The target was the bacterial large ribosomal subunit protein uL23.

Target sequence: MNIYDVIKKPLITEKTTIEKDNKNVVTFVVHNDANKIEIKQATEKLFKVKVDSVKTATVAGKVKRVGKTVGKRSNWKKAYVALQEGSTIDFFEV

Starting minibinder: DDFEEFLRDYLMFTRLIRMLIRRVREDPSEENISRLLAMIVMFIRNLREEEENVKRTLKEILQ

The two are predicted to dock like this:
């Protein structure tokens, strides 16, 4: 899988910000077909960091309604990427 | 709901890109440049995905 297809966006919430600050874990939305090895490689190459480990979780898509049509967004995959000591990715600065 | 999520993501990407531009101006290292370019690529890809989602929704409404 192309490294630009693996990571879709950073997931930045109050919870993920706390995990980044406390545990040096960055959270991404990733392609559903991406495996832990691909996620590690993409993160290391794109952000110039060293990754210690990757955990993934599948999240159920939201139900939506458009006019008379009811649809459901696709399930999406969340990746928790633990960075090695000395590596960091800061998505927000004060 | 879906449009609010799009707006949230759009604002997130523009804020991150502006910060990374500043970091490159202050320190044009390979690390900072790579991070800026990666974020720009992610932003463009997310816009392309949202365009396709909007087109699909519009086709469903216009049936």
């Amino acid at each position: 899988m192309n490294i630009y297809d693996v990571i879709k966006k950073p997931l930045i919430t109050e919870k993920t910000t706390i995990e980044k600050d406390n545990k040096n874990v960055v959270t991404f939305v990733v392609h559903n077909d991406a495996n832990k090895i691909e996620i590690k490689q993409a993160t290391e190459k794109l952000f110039k960091v060293k990754v210690d480990s990757v955990k993934t979780a599948t999240v159920a898509g939201k139900v939506k309604r458009v006019g008379k049509t009811v649809g459901k967004r696709s399930n999406w995959k969340k990746a928790y990427v633990a960075l090695q000591e000395g590596s960091t990715i800061d998505f927000f600065e004060v | 709901d879906d449009f609010e999520e799009f707006l949230r993501d759009y604002l997130m990407f523009t804020r991150l890109i502006r910060m990374l531009i500043r970091r490159v101006r202050e320190d044009p290292s390979e690390e900072n440049i790579s991070r800026l370019l990666a974020m720009i690529v992610m932003f463009i890809r997310n816009l392309r995905e949202e365009e396709e989602n909007v087109k699909r929704t519009l086709k469903e409404i216009l049936q």

All structures and binding effects described here came from computation, and none was measured.

The first design carried Asp2Asn and was level with the starting sequence by the score. Asp2, in the binder's first helix, had formed salt bridges with the target's Lys64 and Arg73. Neutral Asn kept only a hydrogen bond to Arg73, which suggested that the charge was dispensable in this setting. The starting sequence remained the parent.

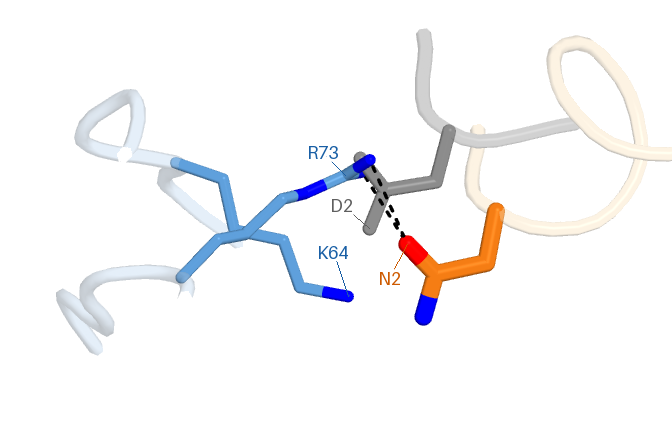
Asp2Asn near target Lys64 and Arg73, with the old side chain in gray, the new one in orange and target residues in blue. Dashes in these pictures mark polar contacts in a single prediction; the discussion ignores those that don't recur across predictions.

Glu31Lys made the binder more likely to bind, by the model, and this design became the parent sequence. Position 31, in the second helix, lay against the target's Lys48 both before and after, while the binder's Asp2 lost its salt bridge to target Lys64. Putting one lysine beside another is not an obvious benefit, and the contacts did not explain the gain.

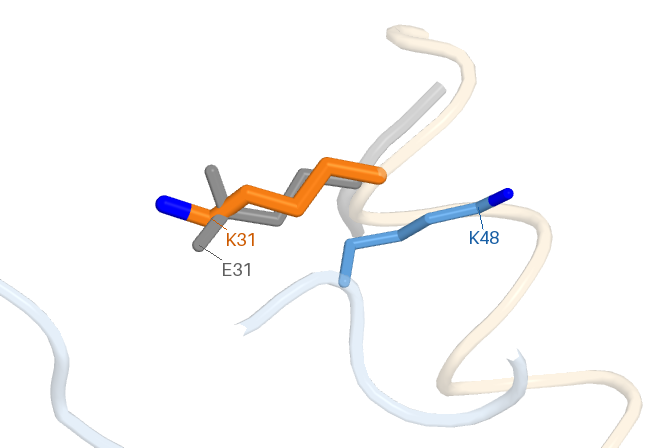
Glu31Lys beside target Lys48.

Met12Ile + Val41Ile + Met42Glu + Asn53Tyr was far inferior by the score, and the model could not place it reliably on the target. In the parent sequence, Met12 had touched the target's Pro10 and Ile12, Val41 its Tyr4, and Met42 its Ile7 and Phe47. Position 53 had no regular partner. Burying a glutamate against nonpolar residues is costly, so Met42Glu was a plausible culprit, though it was not tested alone.

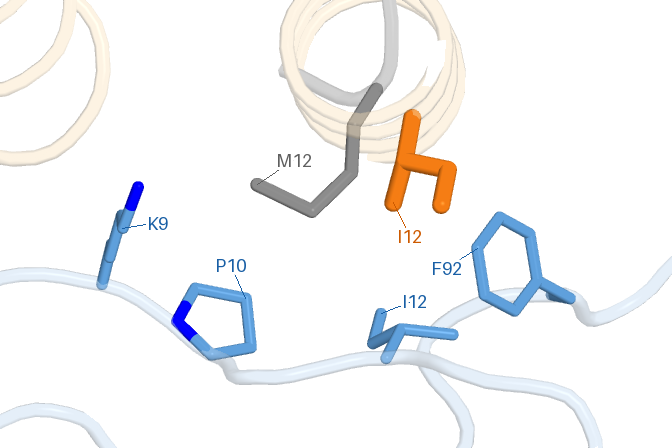
Met12Ile with target Lys9, Pro10, Ile12 and Phe92.

With Asp1Asn + Arg15Glu + Glu30Arg + Arg35Lys, the model rated binding much less likely. Position 15 left the target's Phe92, and position 30 gave up its salt bridge with target Lys48. The binder's Arg35 had rested on target Phe47 and hydrogen-bonded to the backbone of Phe47 and Thr88, whereas Lys only grazed that area. Position 1 stayed off the interface. Several attachments went at once, so the loss could not be assigned to any one.

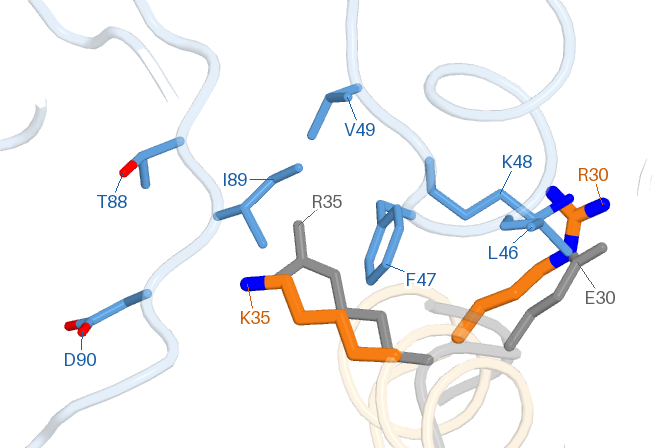
Arg35Lys and Glu30Arg near target Phe47, Lys48 and Thr88.

Leu16Asn + Glu30Lys + Leu37Lys + Met39Phe was superior by the score and became the parent sequence. Asn16 kept the contact Leu had with target Phe91, and also reached Phe92 and hydrogen-bonded to its backbone. Phe39 extended the methionine's coverage of target Pro10 and Phe47 to Phe91, as might be expected of a ring in an aromatic patch. Lys37 picked up target Tyr4, while Lys30 gave up the salt bridge to Lys48. The new contacts probably outweighed that loss, but the credit belonged to the group.

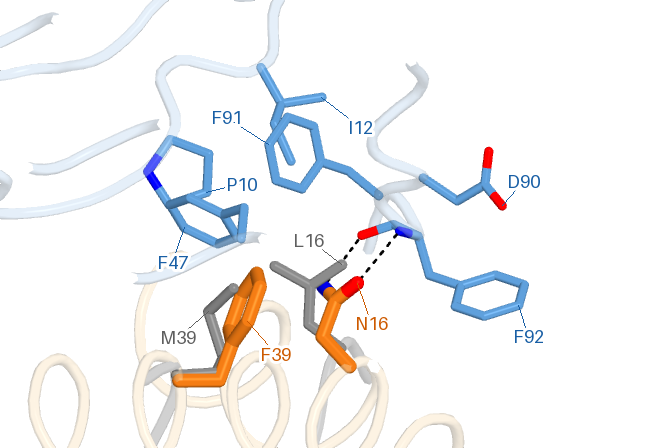
Met39Phe and Leu16Asn among target Pro10, Phe47, Phe91 and Phe92.

Ala38Leu on its own left the binder far less likely to bind, by the model. Ala38, in the second helix, had sat against the target's Leu46 and Phe47, and Leu additionally reached Tyr4. However, the binder's Ser34 lost a hydrogen bond to the backbone of target Lys45, and its Arg45 stopped lying against Tyr4. The larger side chain may have shifted the helix in this parent sequence, although the contacts changed little for so large a drop.

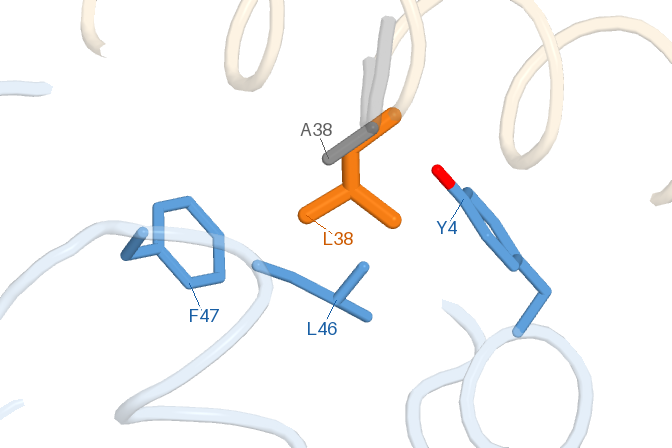
Ala38Leu against target Tyr4, Leu46 and Phe47.

The score put Arg8Ile + Asp9Glu + Arg15His + Asn16Arg far below the parent sequence, and no dependable binding arrangement emerged. All four mutations lay in the first helix. Arg8 had only brushed target Val94, but Asp9 had paired with target Lys9, and Arg15 and Asn16 had hydrogen-bonded to the backbone of target Glu93 and Phe92, respectively. Such bonds depend on reach and angle, so changing both side chains could have loosened the hold on the target's C-terminal loop.

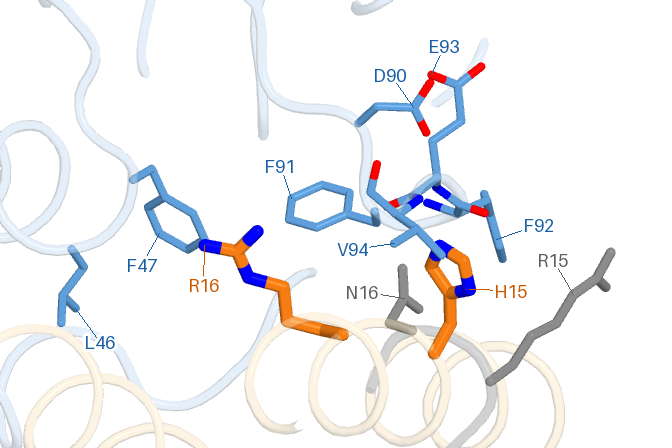
Asn16Arg and Arg15His near target Phe91, Phe92 and Glu93.

The single mutation Arg35Gln was inferior by the score. Gln still touched the target's Phe47 but made neither of the arginine's hydrogen bonds to the backbone of Phe47 and Thr88. The binder's Lys31 took up a bond to the Thr88 backbone, apparently without fully compensating. Arginine's long reach and multiple hydrogen-bond donors seemed to suit this site better than a shorter, neutral amide.

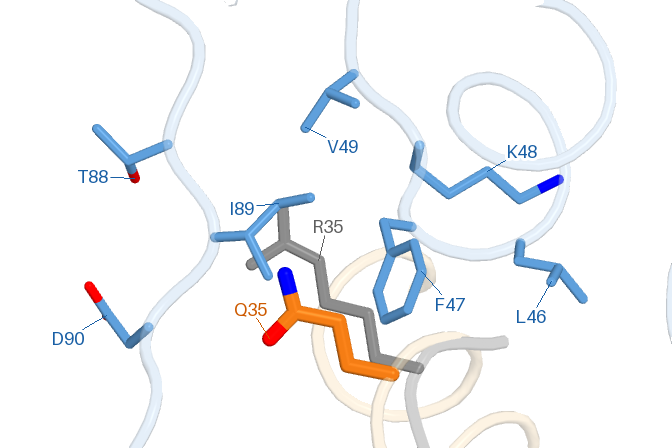
Arg35Gln near target Phe47 and Thr88.

By the model, Asp1Leu + Asp2Val + Glu5Ser + Phe39Leu was less likely to bind. Position 1 still had no partner, and the binder lost the salt bridges from Asp2 to target Arg73 and from Glu5 to target Lys9 and Arg73. Leu39 retained Phe91 but no longer reached Pro10 or Phe47 on the target. The binder's Phe13 and Met42 moved onto those two, respectively, yet the lost charge pairs, the smaller side chain at 39, or both evidently cost more.

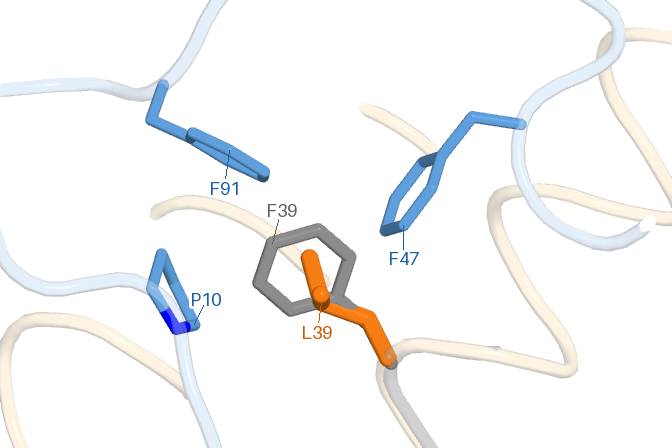
Phe39Leu with target Pro10, Phe47 and Phe91.

Asp1Tyr came out inferior to the parent sequence by the score. Neither residue at the binder's N-terminus held a lasting contact with the target. Next door, Asp2 lost its salt bridge with target Arg73, while the binder's Glu49 gained one with target Lys8. Any effect was therefore probably indirect, and the contacts offered no clear explanation.

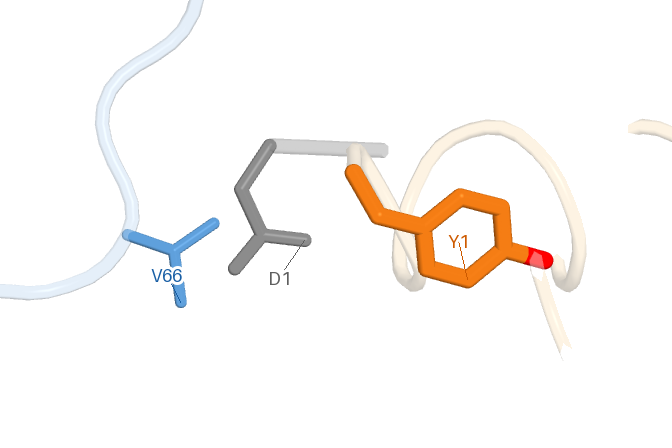
Asp1Tyr with target Val66, the old binder superimposed on the new pose.

For Asp2Phe + Asp9Ser + Arg35Gln + Met42Leu, binding was far less likely, by the model. Phe2 abandoned target Arg73, and Ser9 reduced the salt bridge with target Lys9 to a hydrogen bond. Gln35 bonded to the target's Thr88 backbone but left Phe47, while position 42 moved from target Lys8 and Pro10 to Ile7 and Leu46. Arg35Gln had already been unfavorable alone, and removing acids that faced basic residues probably added to the damage.

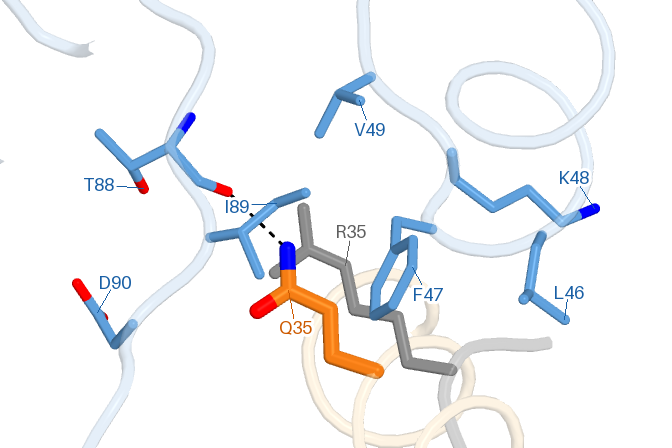
Arg35Gln with target Leu46, Phe47 and Thr88.

Met12Tyr + Met19Val + Arg23Lys + Val41Ile proved far inferior by the score. Val19, Lys23 and Ile41 kept their predecessors' target partners, namely Phe92, Asp90 and Tyr4. Tyr12 still touched target Ile12 but lost Pro10, as did the binder's Phe39. A rigid ring may have fitted this spot less well than flexible methionine, though the other mutations could also have contributed.

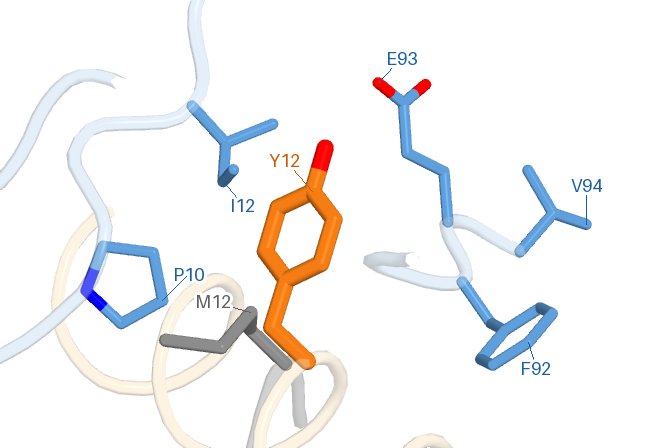
Met12Tyr near target Pro10, Ile12 and Phe92.

The model judged Asp2Glu + Pro28Gly + Ala38Leu + Asn46Leu more likely to bind, making it the new parent sequence. The longer Glu2 kept the salt bridge to target Arg73 and also lay against that residue. Gly28, in the loop between the helices, and Leu46 of the binder had no regular target contacts. Leu38 again touched target Tyr4, Leu46 and Phe47, with the same neighboring losses as before, and the binder's Lys37 slipped away from Tyr4. This time, though, its Arg45 gained a hydrogen bond to the target's Ile7 backbone.

Since Ala38Leu alone had been strongly unfavorable, its effect evidently depended on the accompanying mutations. A more flexible loop might have let the helix accommodate it, but no design isolated that possibility.

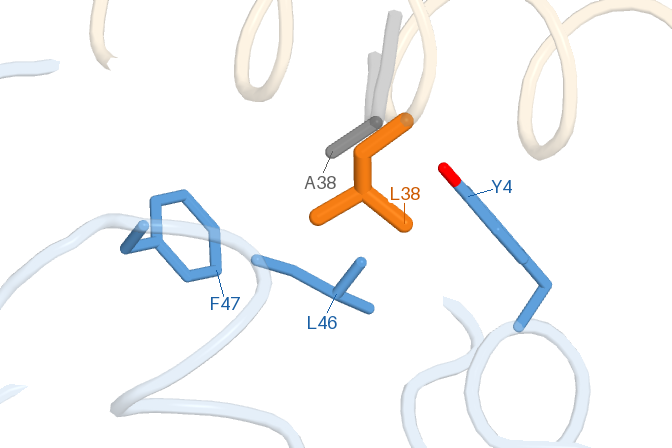
Ala38Leu among target Tyr4, Leu46 and Phe47.

Arg8Leu + Asp9Glu + Leu11Ala + Phe39Ser was much less likely to bind, by the model, which found no trustworthy placement for it. Previously, Arg8 had grazed target Val94, Leu11 had rested on it, and Asp9 had paired with target Lys9. Small, polar Ser could hardly replace Phe39 against the target's Pro10, Phe47 and Phe91, making it the leading suspect among the four.

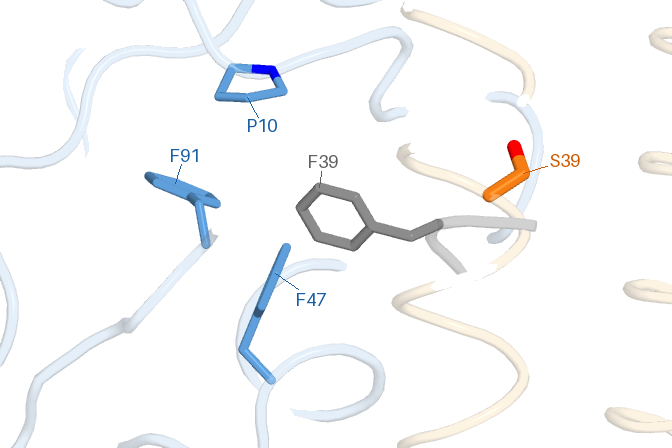
Phe39Ser facing target Pro10, Phe47 and Phe91.

Glu2Asp + Arg35Trp + Lys37Val + Phe39Val was far inferior by the score, with its position on the target left uncertain. Asp2 had served in earlier parent sequences, and Lys37 had only skimmed target Tyr4. The likelier trouble was around target Phe47, where bulky Trp replaced the backbone-bonding Arg35 and short Val replaced the ring of Phe39.

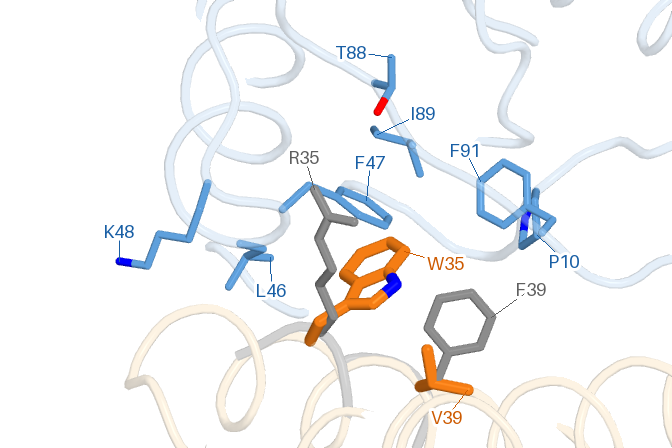
Arg35Trp and Phe39Val near target Pro10, Phe47, Thr88 and Phe91, with the variant overlaid on the earlier design's pose.

Binding became far less likely, by the model, with Glu5Arg + Arg35Phe + Leu38Gly + Met42Leu. Arg5 put a positive charge close to target Arg73 in place of a salt bridge, and the binder's Glu2 lost that partner too, although Asp1 picked it up. Phe35 lay on target Phe47, Thr88 and Ile89 without hydrogen bonds. Gly38 scarcely reached the surface Leu had covered, and position 42 traded target Lys8 and Pro10 for Ile7. Repulsion, thinner packing and glycine's tendency to weaken helices could all have mattered.

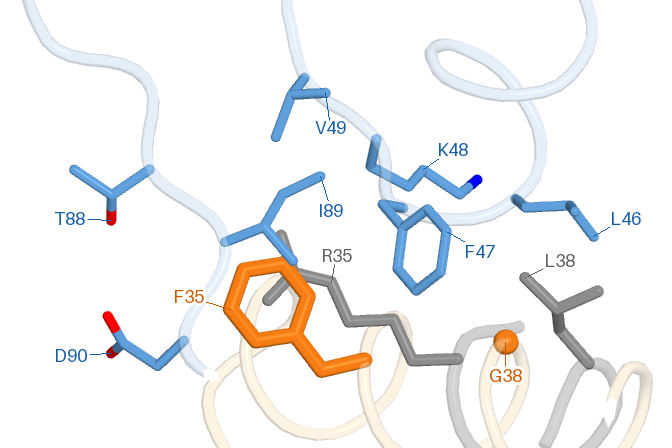
Arg35Phe and Leu38Gly near target Leu46, Phe47, Thr88 and Ile89.

Leu11Ile + Arg15Met + Lys30Gln + Arg35His was about equal to the parent sequence by the score and was not carried forward. Ile11 stayed on target Val94, and position 30 remained marginal to target Lys48. Met15 lost the hydrogen bond to the target's Glu93 backbone but covered both Phe92 and Val94. His35 kept only target Phe47, while the binder's Lys31 bonded to the Thr88 backbone. Neither arginine was therefore indispensable, perhaps because other contacts compensated in this combination.

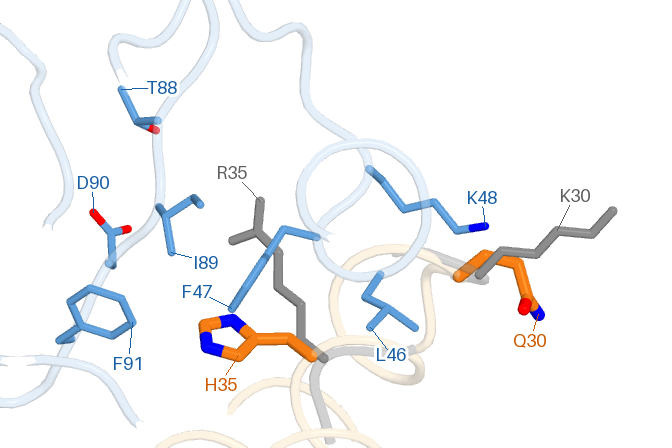
Arg35His and Lys30Gln near target Phe47, Lys48 and Thr88.

Phe39Leu alone was far inferior by the score, and the model no longer settled on a reliable complex. Phe39 had spanned the target's Pro10, Phe47 and Phe91, whereas Leu, in the earlier combination, had reached only Phe91. Hydrophobicity alone thus seemed insufficient. The site appeared to need the reach of Phe or, as in the early parent sequences, Met.

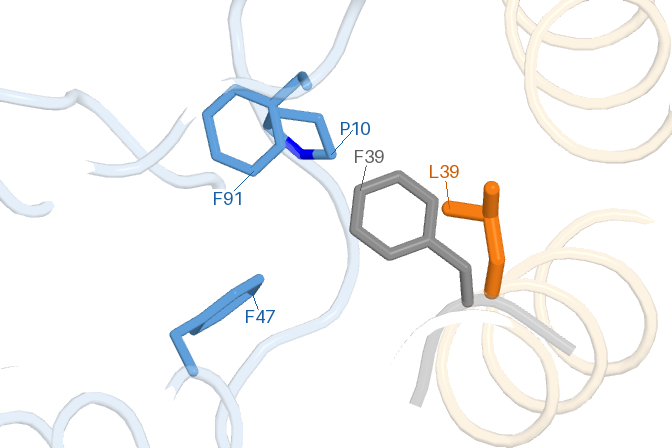
Phe39Leu facing target Pro10, Phe47 and Phe91.

Val41Met left the design less likely to bind, by the model, so the parent sequence was retained. Both side chains touched the target's Tyr4, but with Met present the binder's Leu38, a helical turn away, lost its contact with that ring. The longer side chain may have crowded a spot that compact Val could share.

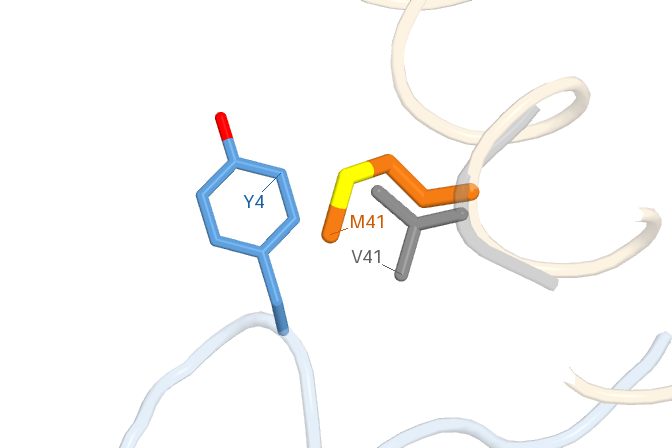
Val41Met against target Tyr4.

The best design overall was the one that introduced Asp2Glu + Pro28Gly + Ala38Leu + Asn46Leu, on top of Glu31Lys and Leu16Asn + Glu30Lys + Leu37Lys + Met39Phe. It was far superior to the starting sequence by the score, and its interface was predicted with confidence.

Its sequence: DEFEEFLRDYLMFTRNIRMLIRRVREDGSKKNISRLKLFIVMFIRLLREEEENVKRTLKEILQ

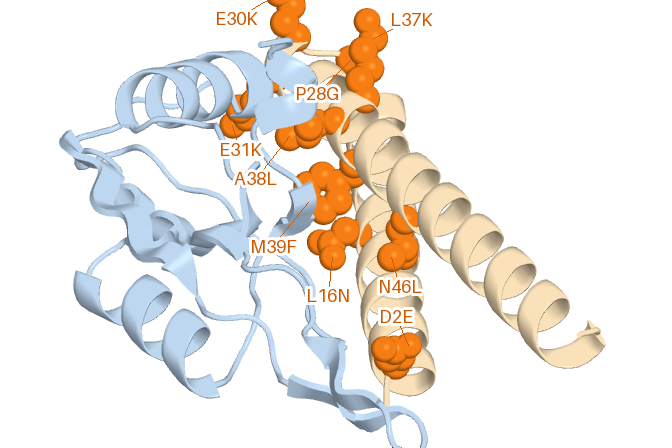
The whole final complex, with the target in pale blue, the binder in pale orange and side chains that differ from the start as orange spheres.

Taken together, the predictions favored a nonpolar center on the binder, with Phe39 spanning the target's Pro10, Phe47 and Phe91, methionines at 12 and 42 beside Pro10, and a compact Val41 on Tyr4. Leu38 fitted against target Tyr4, Leu46 and Phe47, but was favorable only alongside other mutations. Around this center, they favored binder side chains that could hydrogen-bond to the target's backbone: Asn16 to Phe92, Arg15 to Glu93, Ser34 to Leu46, Arg35 to Phe47 and Thr88, and Arg45 to Tyr4 and Ile7. Met15 and His35 were tolerated together in one combination. Acids at binder positions 2, 5 and 9 suited the target's Arg73 and Lys9, and Lys was preferred over Glu at 31 for reasons the contacts left unclear.

The clearest mutations to avoid, because they were tested singly, were Phe39Leu, Val41Met, Arg35Gln, Asp1Tyr and an unaccompanied Ala38Leu. On the weaker evidence of combined mutations, the predictions also disfavored charged or small polar residues in the nonpolar center, a positive charge facing target Arg73, and the removal of several acids from the first helix at once.